# Nanobody mutations against a Fluviicola YwbE family protein

The target is a YwbE family protein from Fluviicola: MKPERKDIKPGMIVLFIQKKHQSSGELTEGIVKSLLTSAPSHPHGIKIMTVDKLVGRVVEIVDSEVD

Starting nanobody, numbered sequentially rather than by an antibody scheme: QVKLEESGGGLVQAGRSLRLSCAASEHLENFNIIGWFRQAPGKERESVAVILNSRDVISYADSVKGRFTISRDNAKKTLYLQMNSLKPEDTAVYYCAAILHRGRITYSWGQGTQVTVSS

The predicted pose of the binder on its target:
Amino acid sequence: MKPERKDIKPGMIVLFIQKKHQSSGELTEGIVKSLLTSAPSHPHGIKIMTVDKLVGRVVEIVDSEVD
Amino acid sequence: QVKLEESGGGLVQAGRSLRLSCAASEHLENFNIIGWFRQAPGKERESVAVILNSRDVISYADSVKGRFTISRDNAKKTLYLQMNSLKPEDTAVYYCAAILHRGRITYSWGQGTQVTVSS
């Protein structure tokens, strides 16, 4: 399950999919600046903007527990 | 998988400095993300300072901005964290991390080095 809105905060490092990569599934790393949607969840992930102005939908939070 | 080994931790008084090193078994520029994370007792692991290699973006946690500096020496395959003006709140285990996301997401973590800041 993709991260929900409540789990994503500005400053977190995330892996996300930009619109141009929707068909390929290519991931991009970024640092969250702001959340762009208000819904608590989305099948394709929460839309965010990064500090360097990229936009996409979050697939994974790097700051969270990894294993 | 890359091996990461942290060093330079210890017990220091507030206001003092430490420099952490992370020796990698592979070139640092091969990864999408490299950086320092920390985990204090009873808290979640949090990013401290990271480099996003593809766009040369550096990010610091708000709590360390102006005090900590991340740097690297690609020839020595070593990542550094200069920690100045240390506070008791900086007490944590510090981890070096390297993340690659090609095909699949691969996380590599060091064993951690303890930093304890006494008041």
């Amino acid at each position: 399950m993709k991260p929900e809105r409540k789990d994503i905060k500005p400053g977190m490092i995330v892996l996300f999919i930009q619109k141009k990569h929707q068909s390929s599934g290519e991931l991009t790393e970024g640092i969250v600046k702001s959340l762009l949607t208000s819904a608590p969840s989305h099948p394709h992930g929460i839309k965010i903007m990064t500090v360097d102005k990229l936009v996409g939908r979050v697939v994974e939070i790097v700051d969270s527990e990894v294993d | 998988q890359v091996k990461l080994e942290e060093s330079g931790g210890g017990l220091v008084q507030a206001g003092r400095s430490l420099r952490l090193s992370c020796a990698a078994s592979e070139h640092l520029e091969n990864f999408n993300i490299i950086g320092w994370f920390r985990q204090a007792p009873g808290k979640e692991r949090e990013s401290v300072a990271v480099i996003l290699n593809s766009r040369d973006v550096i990010s610091y946690a708000d709590s360390v901005k102006g005090r900590f500096t991340i740097s690297r020496d690609n020839a020595k395959k070593t990542l550094y964290l200069q920690m100045n003006s240390l506070k008791p709140e900086d007490t944590a285990v510090y981890y070096c991390a390297a993340i690659l996301h090609r095909g699949r997401i691969t996380y590599s973590w060091g064993q951690g080095t303890q930093v304890t800041v006494s008041s």

Nothing here is measured; all structures and effects on binding are computed predictions.

## 1. N32→H and I105→L

The binder is altered by N32→H in CDR1 and I105→L in CDR3. Its predicted grip is much looser than that of the starting design, which remains the reference. Originally, N32 grazes target E29, and I105 lies against target L15, L27 and E60. The candidate cannot be placed reliably on the target, so contacts cannot show which mutation is responsible.

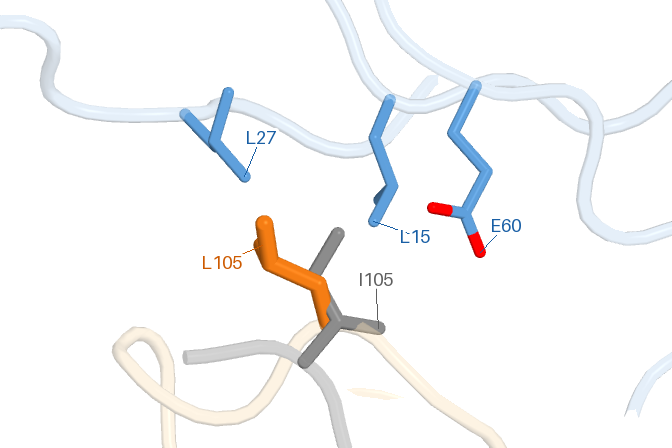
I105→L overlaid on the earlier pose, with the old side chain gray, the new one orange and target L15, L27 and E60 blue. Throughout, dashed lines are the polar contacts of just the one model drawn; the discussion ignores those that don't recur across predictions.

## 2. N32→H and N53→T

With N32→H and the CDR2 mutation N53→T, the binder is predicted to bind far more weakly than the reference. N53 has no lasting target contact to lose, and again the candidate's placement is uncertain. Suspicion falls on H32, which both candidates share, though neither isolates it.

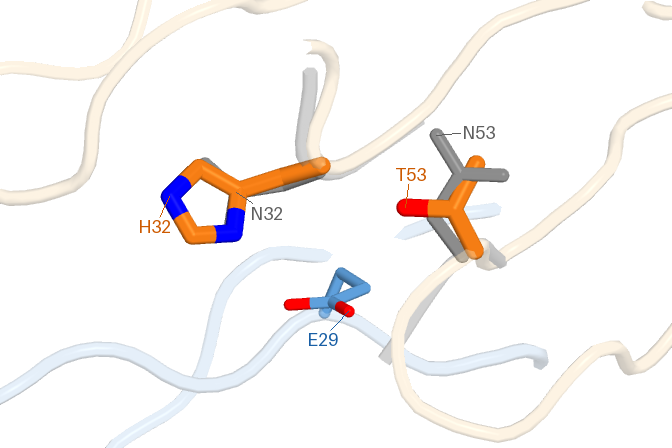
N32→H and N53→T overlaid on the earlier pose, with target E29.

## 3. L100→S and I105→L

It would seem that L100→S and I105→L, both in CDR3, leave predicted affinity higher, and this candidate becomes the reference. Position 100 makes no steady contact before or after. The binder shifts, and L105 keeps target L15 while trading L27 and E60 for I13, V14 and V62. In the binder's framework, R45 reaches target V66 and W109 reaches target S64. The more hydrophobic surroundings plausibly suit leucine, but the gain belongs to the pair.

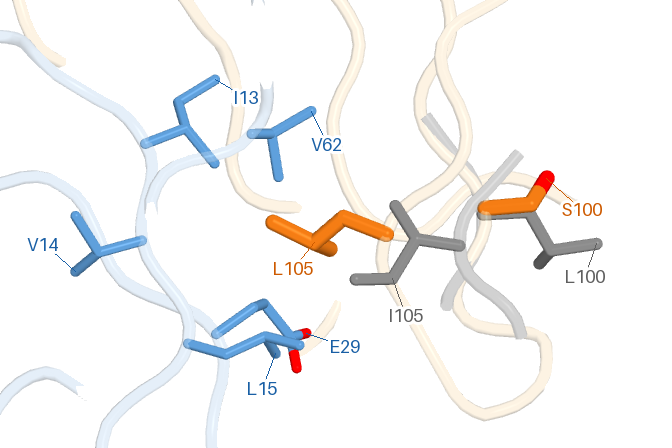
I105→L and L100→S in the new pose, with target I13, V14, L15, E29 and V62.

## 4. S54→T and S59→P

S54→T with S59→P, both in CDR2: a large predicted impairment. T54 preserves the hydrogen bond to target E29, while P59 keeps target V51 but loses I31. Binder L52 and V57 also part from target E29 and D52, respectively. Proline restricts the backbone and may distort this stretch, although its effect cannot be separated from threonine's.

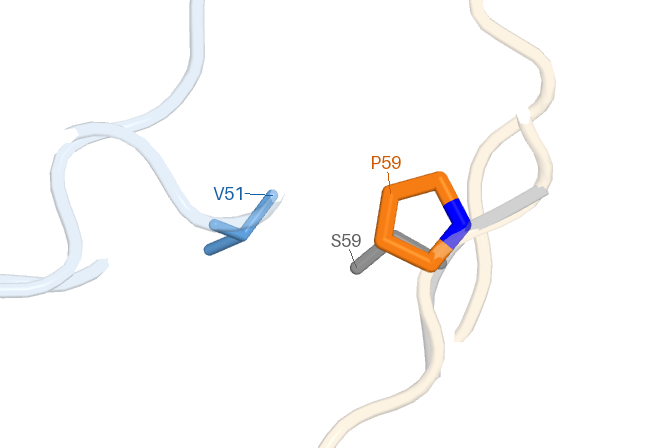
S59→P in the new pose, with target V51.

## 5. R104→N

CDR3 is altered by R104→N. The modelled grip tightens, and the mutation joins the reference. R104 forms a salt bridge with target E60, whereas N104 has no regular partner, so local contacts do not explain the gain. It may come from the accompanying shift in pose, which brings framework F37 against target S64 and framework E44 against target E65, despite the glutamates' like charges.

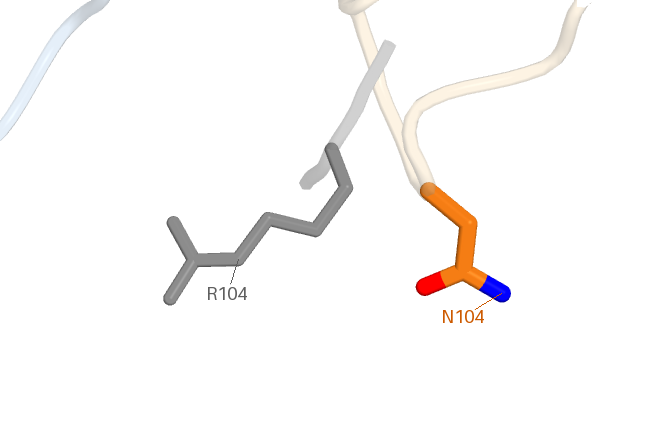
R104→N in the new pose, with no target residue close enough to draw.

## 6. N32→H

With N32→H alone, the binder is predicted to bind far more weakly than the reference. Where asparagine only brushes target E29, histidine hydrogen-bonds to it and packs against L15, L27 and E29. Meanwhile, binder R45 loses its packing and backbone-directed hydrogen bond with target S64, and its salt bridge with D67. The bulkier ring seems to gain local contacts at the framework's expense, which supports the suspicion about candidates 1 and 2.

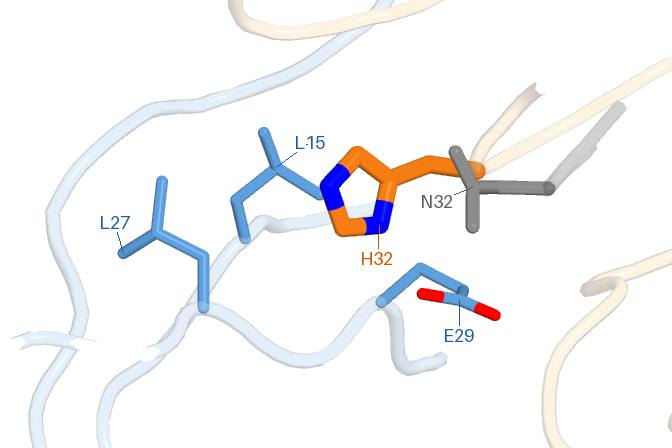
N32→H with target L15, L27 and E29.

## 7. R55→K

It would seem that R55→K in CDR2 leaves predicted affinity much lower. Lysine retains the salt bridge to target D52, but loses the hydrogen bond to the E29 backbone and the packing against L54. Binder R45 also gives up its bridge to target D67. Charge alone is apparently insufficient: arginine's broad, flat tip can engage several neighbours at once.

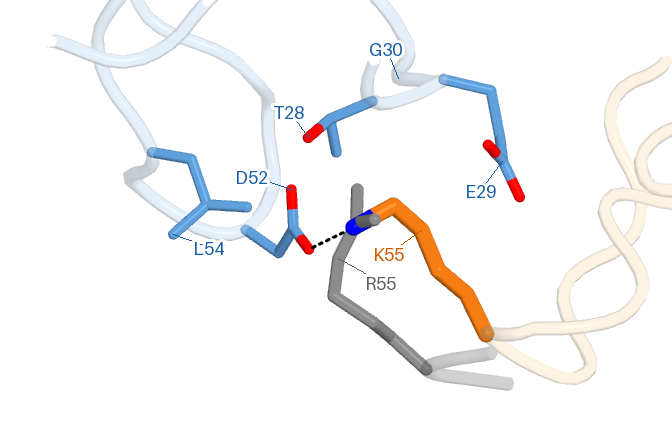
R55→K with target T28, E29, G30, D52 and L54.

## 8. N53→T

N53→T alone: a predicted improvement, carried forward into the reference. Neither side chain holds a steady contact with the target. Elsewhere, binder N32 settles against target E29, binder R55 adds a salt bridge to the same glutamate, and binder R45 hydrogen-bonds to the backbone of target V66. Threonine may act indirectly by shaping CDR2.

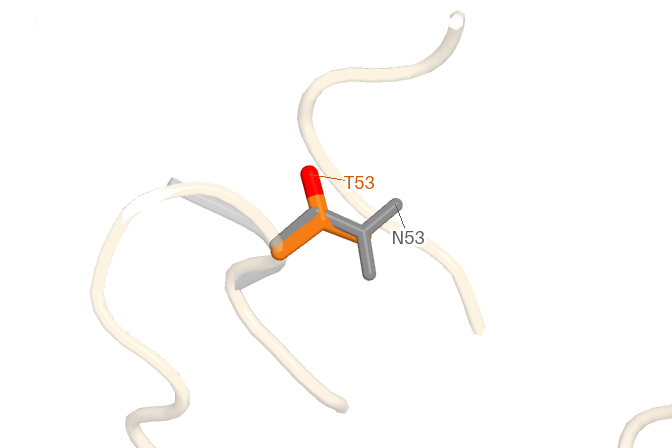
N53→T, with no target residue close enough to draw.

## 9. Y107→D

CDR3 is altered by Y107→D, and the predicted grip loosens. Tyrosine rests on target V62 and V66 and hydrogen-bonds to the D63 backbone; aspartate sustains none of this. A short, negative side chain is probably a poor match for valines set among acidic residues.

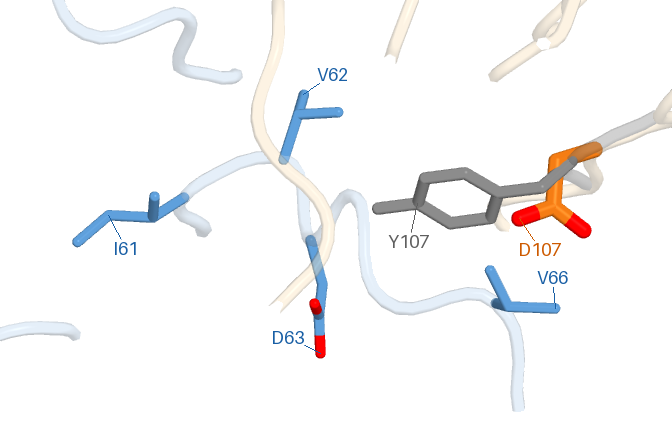
Y107→D with target I61, V62, D63 and V66.

## 10. S54→K and Y107→R

With S54→K and Y107→R, the binder is expected to bind about as strongly as the reference, which stays unchanged. K54 loses serine's hydrogen bond to target E29 and hardly touches it. R107 replaces tyrosine's contacts with a salt bridge to target E60 and a hydrogen bond to the V62 backbone. Positive charge plausibly suits this acidic stretch, but the mutations could either be neutral individually or offset each other.

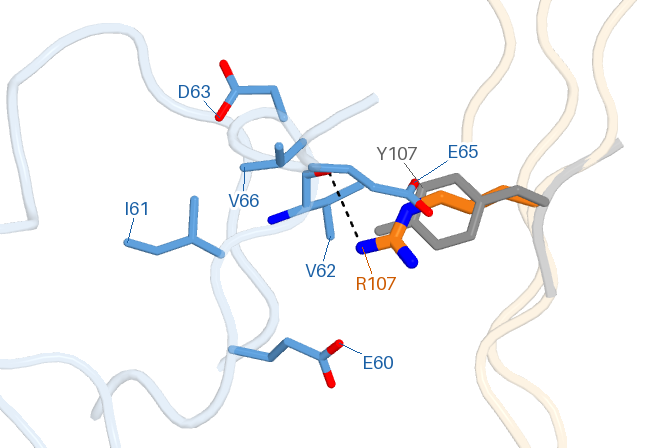
Y107→R with target E60, I61, V62, D63, E65 and V66.

## 11. V57→Y

It would seem that V57→Y in CDR2 leaves computed affinity lower. Valine touches target D52, and tyrosine extends that contact to I31 and V51, while binder R45 loses its hydrogen bond to the target V66 backbone. The added packing does not explain the decline, though the large ring may disturb how the binder sits.

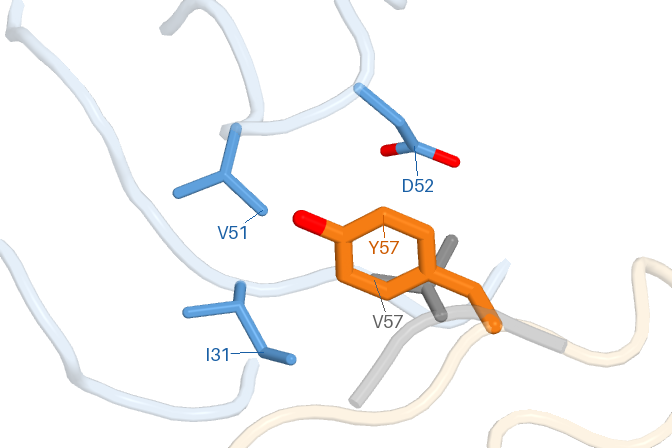
V57→Y with target I31, V51 and D52.

## 12. S59→V

S59→V: a predicted impairment. Valine keeps serine's contact with target I31 and adds I13, but binder R45 loses hydrogen bonds to the backbone of target S64 and V66. Although a hydrophobic residue looks suitable beside isoleucines, serine's polarity or small size may matter more.

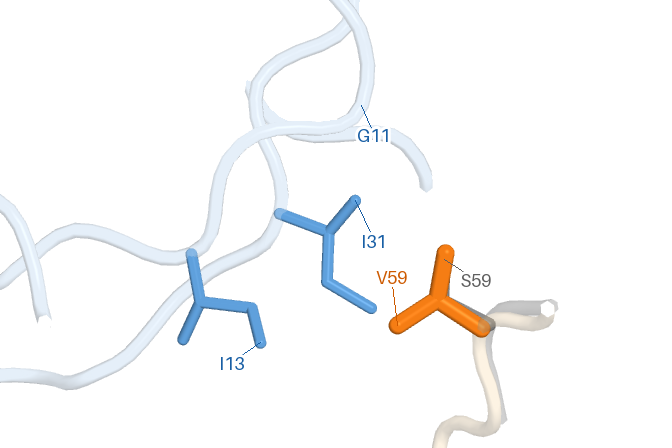
S59→V with target G11, I13 and I31.

## 13. L105→Y

The binder is altered by L105→Y, which greatly loosens its modelled grip. Leucine packs against target L15 and E60, whereas tyrosine retains only L15. The backbone of binder R45 also loses its hydrogen bonds to target S64 and E65. The rigid ring probably fits this site poorly, with consequences that reach the framework.

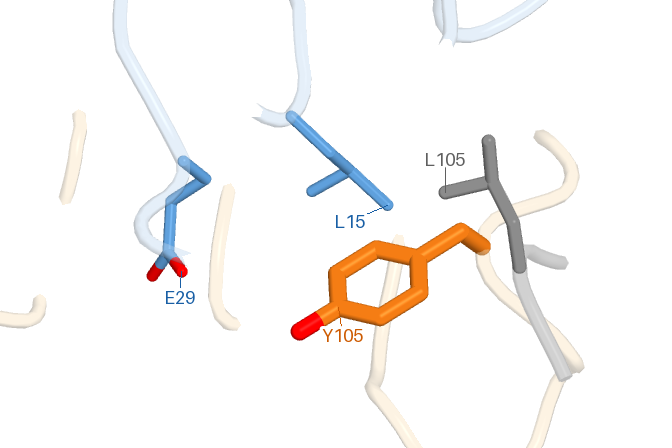
L105→Y in the new pose, with target L15 and E29.

## 14. S59→T

With S59→T, the binder is predicted to bind about as strongly as the reference, so serine stays. Threonine touches target I31 just as serine does. It has nearly the shape of valine but carries a hydroxyl, suggesting that candidate 12 suffers more from lost polarity than from added bulk.

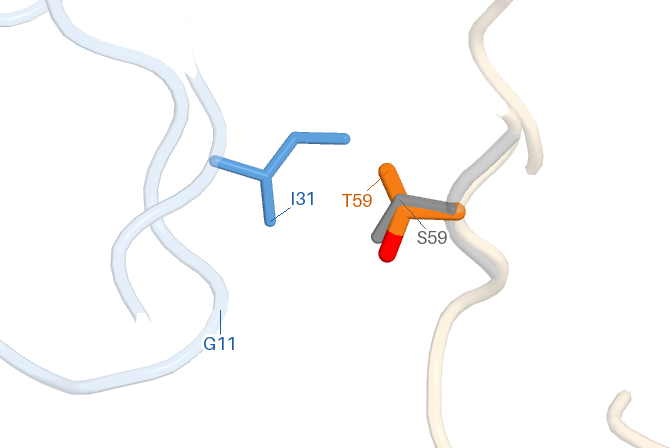
S59→T with target G11 and I31.

## 15. S59→N

It would seem that S59→N leaves predicted affinity about where it is, and the mutation is not adopted. Asparagine also keeps target I31, consistent with a tolerance for small polar residues. Binder R45 loses its hydrogen bond to the target V66 backbone here too, so that loss alone is a weak explanation for other declines.

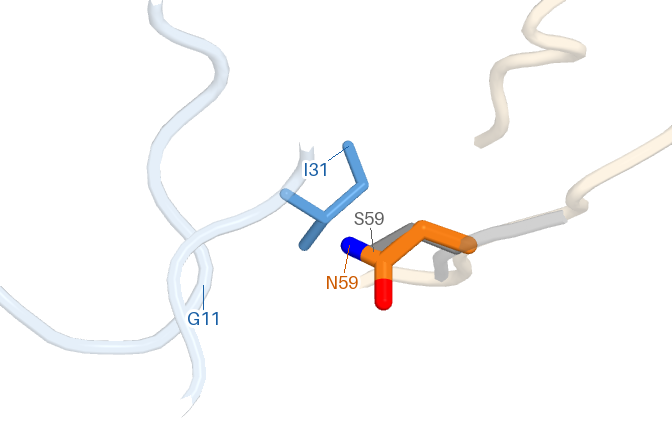
S59→N with target G11 and I31.

## 16. L52→V

L52→V in CDR2: a predicted impairment. Leucine spans target E29, G30 and I31, while the shorter valine misses G30. Binder R55 also loses its salt bridge to target E29. Glycine offers no side chain, so packing against this part of the strand may take leucine's reach.

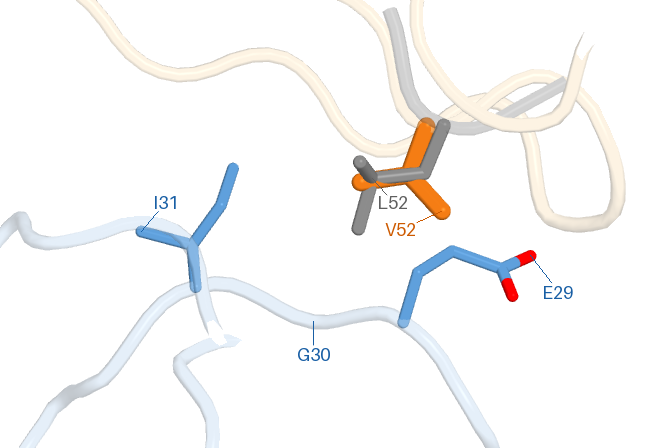
L52→V with target E29, G30 and I31.

## 17. L52→I and I99→M

The binder is altered by L52→I and, in CDR3, I99→M. Its predicted grip becomes much looser. I52 retains target E29, G30 and I31, and M99 turns a glancing contact with target V62 into packing. However, binder R45 loses hydrogen bonds with target S64 and V66. Either isoleucine's branching near the backbone or methionine's length could unsettle the fit; the pair does not tell which.

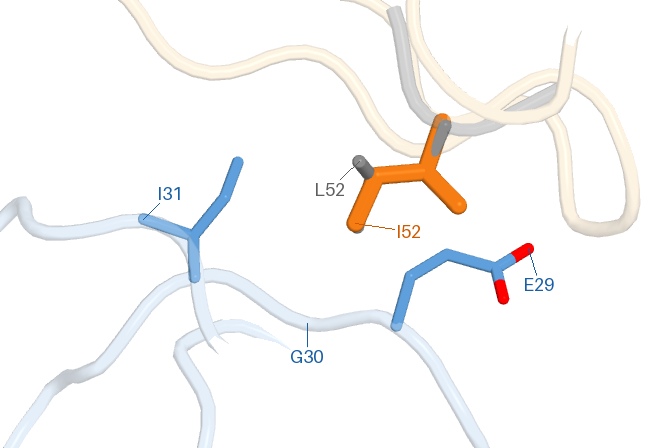
L52→I with target E29, G30 and I31.

## 18. L105→H

With L105→H, the binder is predicted to bind far more weakly than the reference. Histidine keeps target L15, leaves E60 and hydrogen-bonds to E29. The pose shifts, and binder R45 loses links to target E65, V66 and D67. As with tyrosine, a polar ring seems a poor substitute for leucine here.

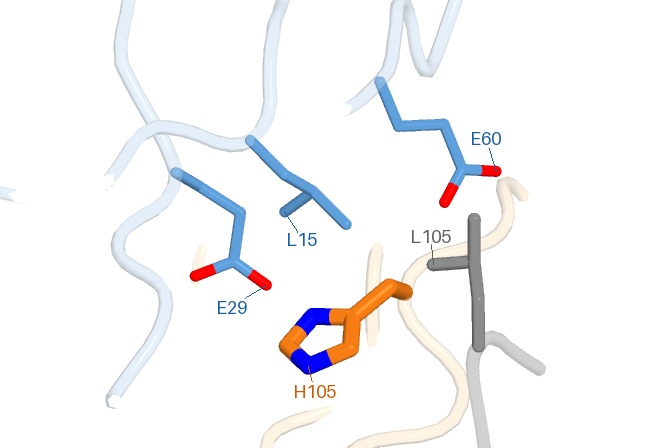
L105→H with target L15, E29 and E60.

## 19. N32→S

It would seem that N32→S leaves predicted affinity lower. Serine still lies against target E29, and binder R45 loses its hydrogen bond to the target V66 backbone. These small changes do not clearly explain the result.

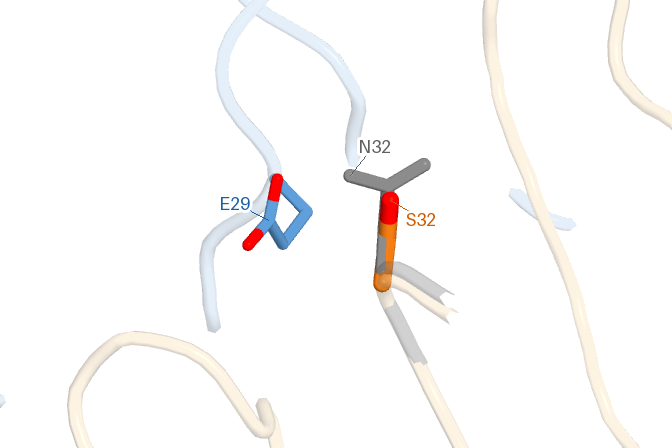
N32→S with target E29.

## The resulting design

Candidate 8 is the best overall. It carries N53→T, L100→S, R104→N and I105→L, has a confidently modelled interface, and is predicted to bind far better than the starting design.

Final sequence: QVKLEESGGGLVQAGRSLRLSCAASEHLENFNIIGWFRQAPGKERESVAVILTSRDVISYADSVKGRFTISRDNAKKTLYLQMNSLKPEDTAVYYCAAISHRGNLTYSWGQGTQVTVSS

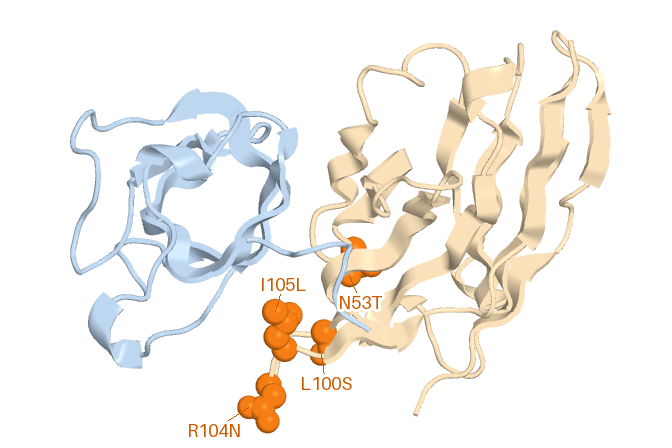
The final complex, with the target pale blue, the binder pale orange and side chains that differ from the start as orange spheres.

## What this target wants from a binder

The predictions favor a binder that holds both the target's E29–I31 strand and its acidic tail. Binder N32, I33, S54, R55 and H101 surround target E29, while L52 lies along the strand. Arginine is preferred at 55, where it links target E29, D52 and L54, as are leucine at 52 and asparagine at 32. Binder position 57 does better with valine than tyrosine, and 59 accepts the small polar residues serine, threonine and asparagine.

In CDR3, the predictions favor aliphatic leucine at 105, against target L15, and a side chain at 107 that reaches target V62. Tyrosine serves there, and arginine is tolerated at least alongside K54. Framework R45 and W109 hold the target's S64–D67 tail, and R45 contacts erode in many weaker candidates, though neither residue is itself mutated. T53 and N104 help without steady contacts of their own.

The predictions argue against histidine or serine at 32, lysine at 55, valine at 52 or 59, tyrosine or histidine at 105, and aspartate at 107. Proline at 59, isoleucine at 52 and methionine at 99 are suspect, but appear only in paired mutations. Extra local contacts often accompany weaker predicted binding, so each mutation is best judged across the whole interface.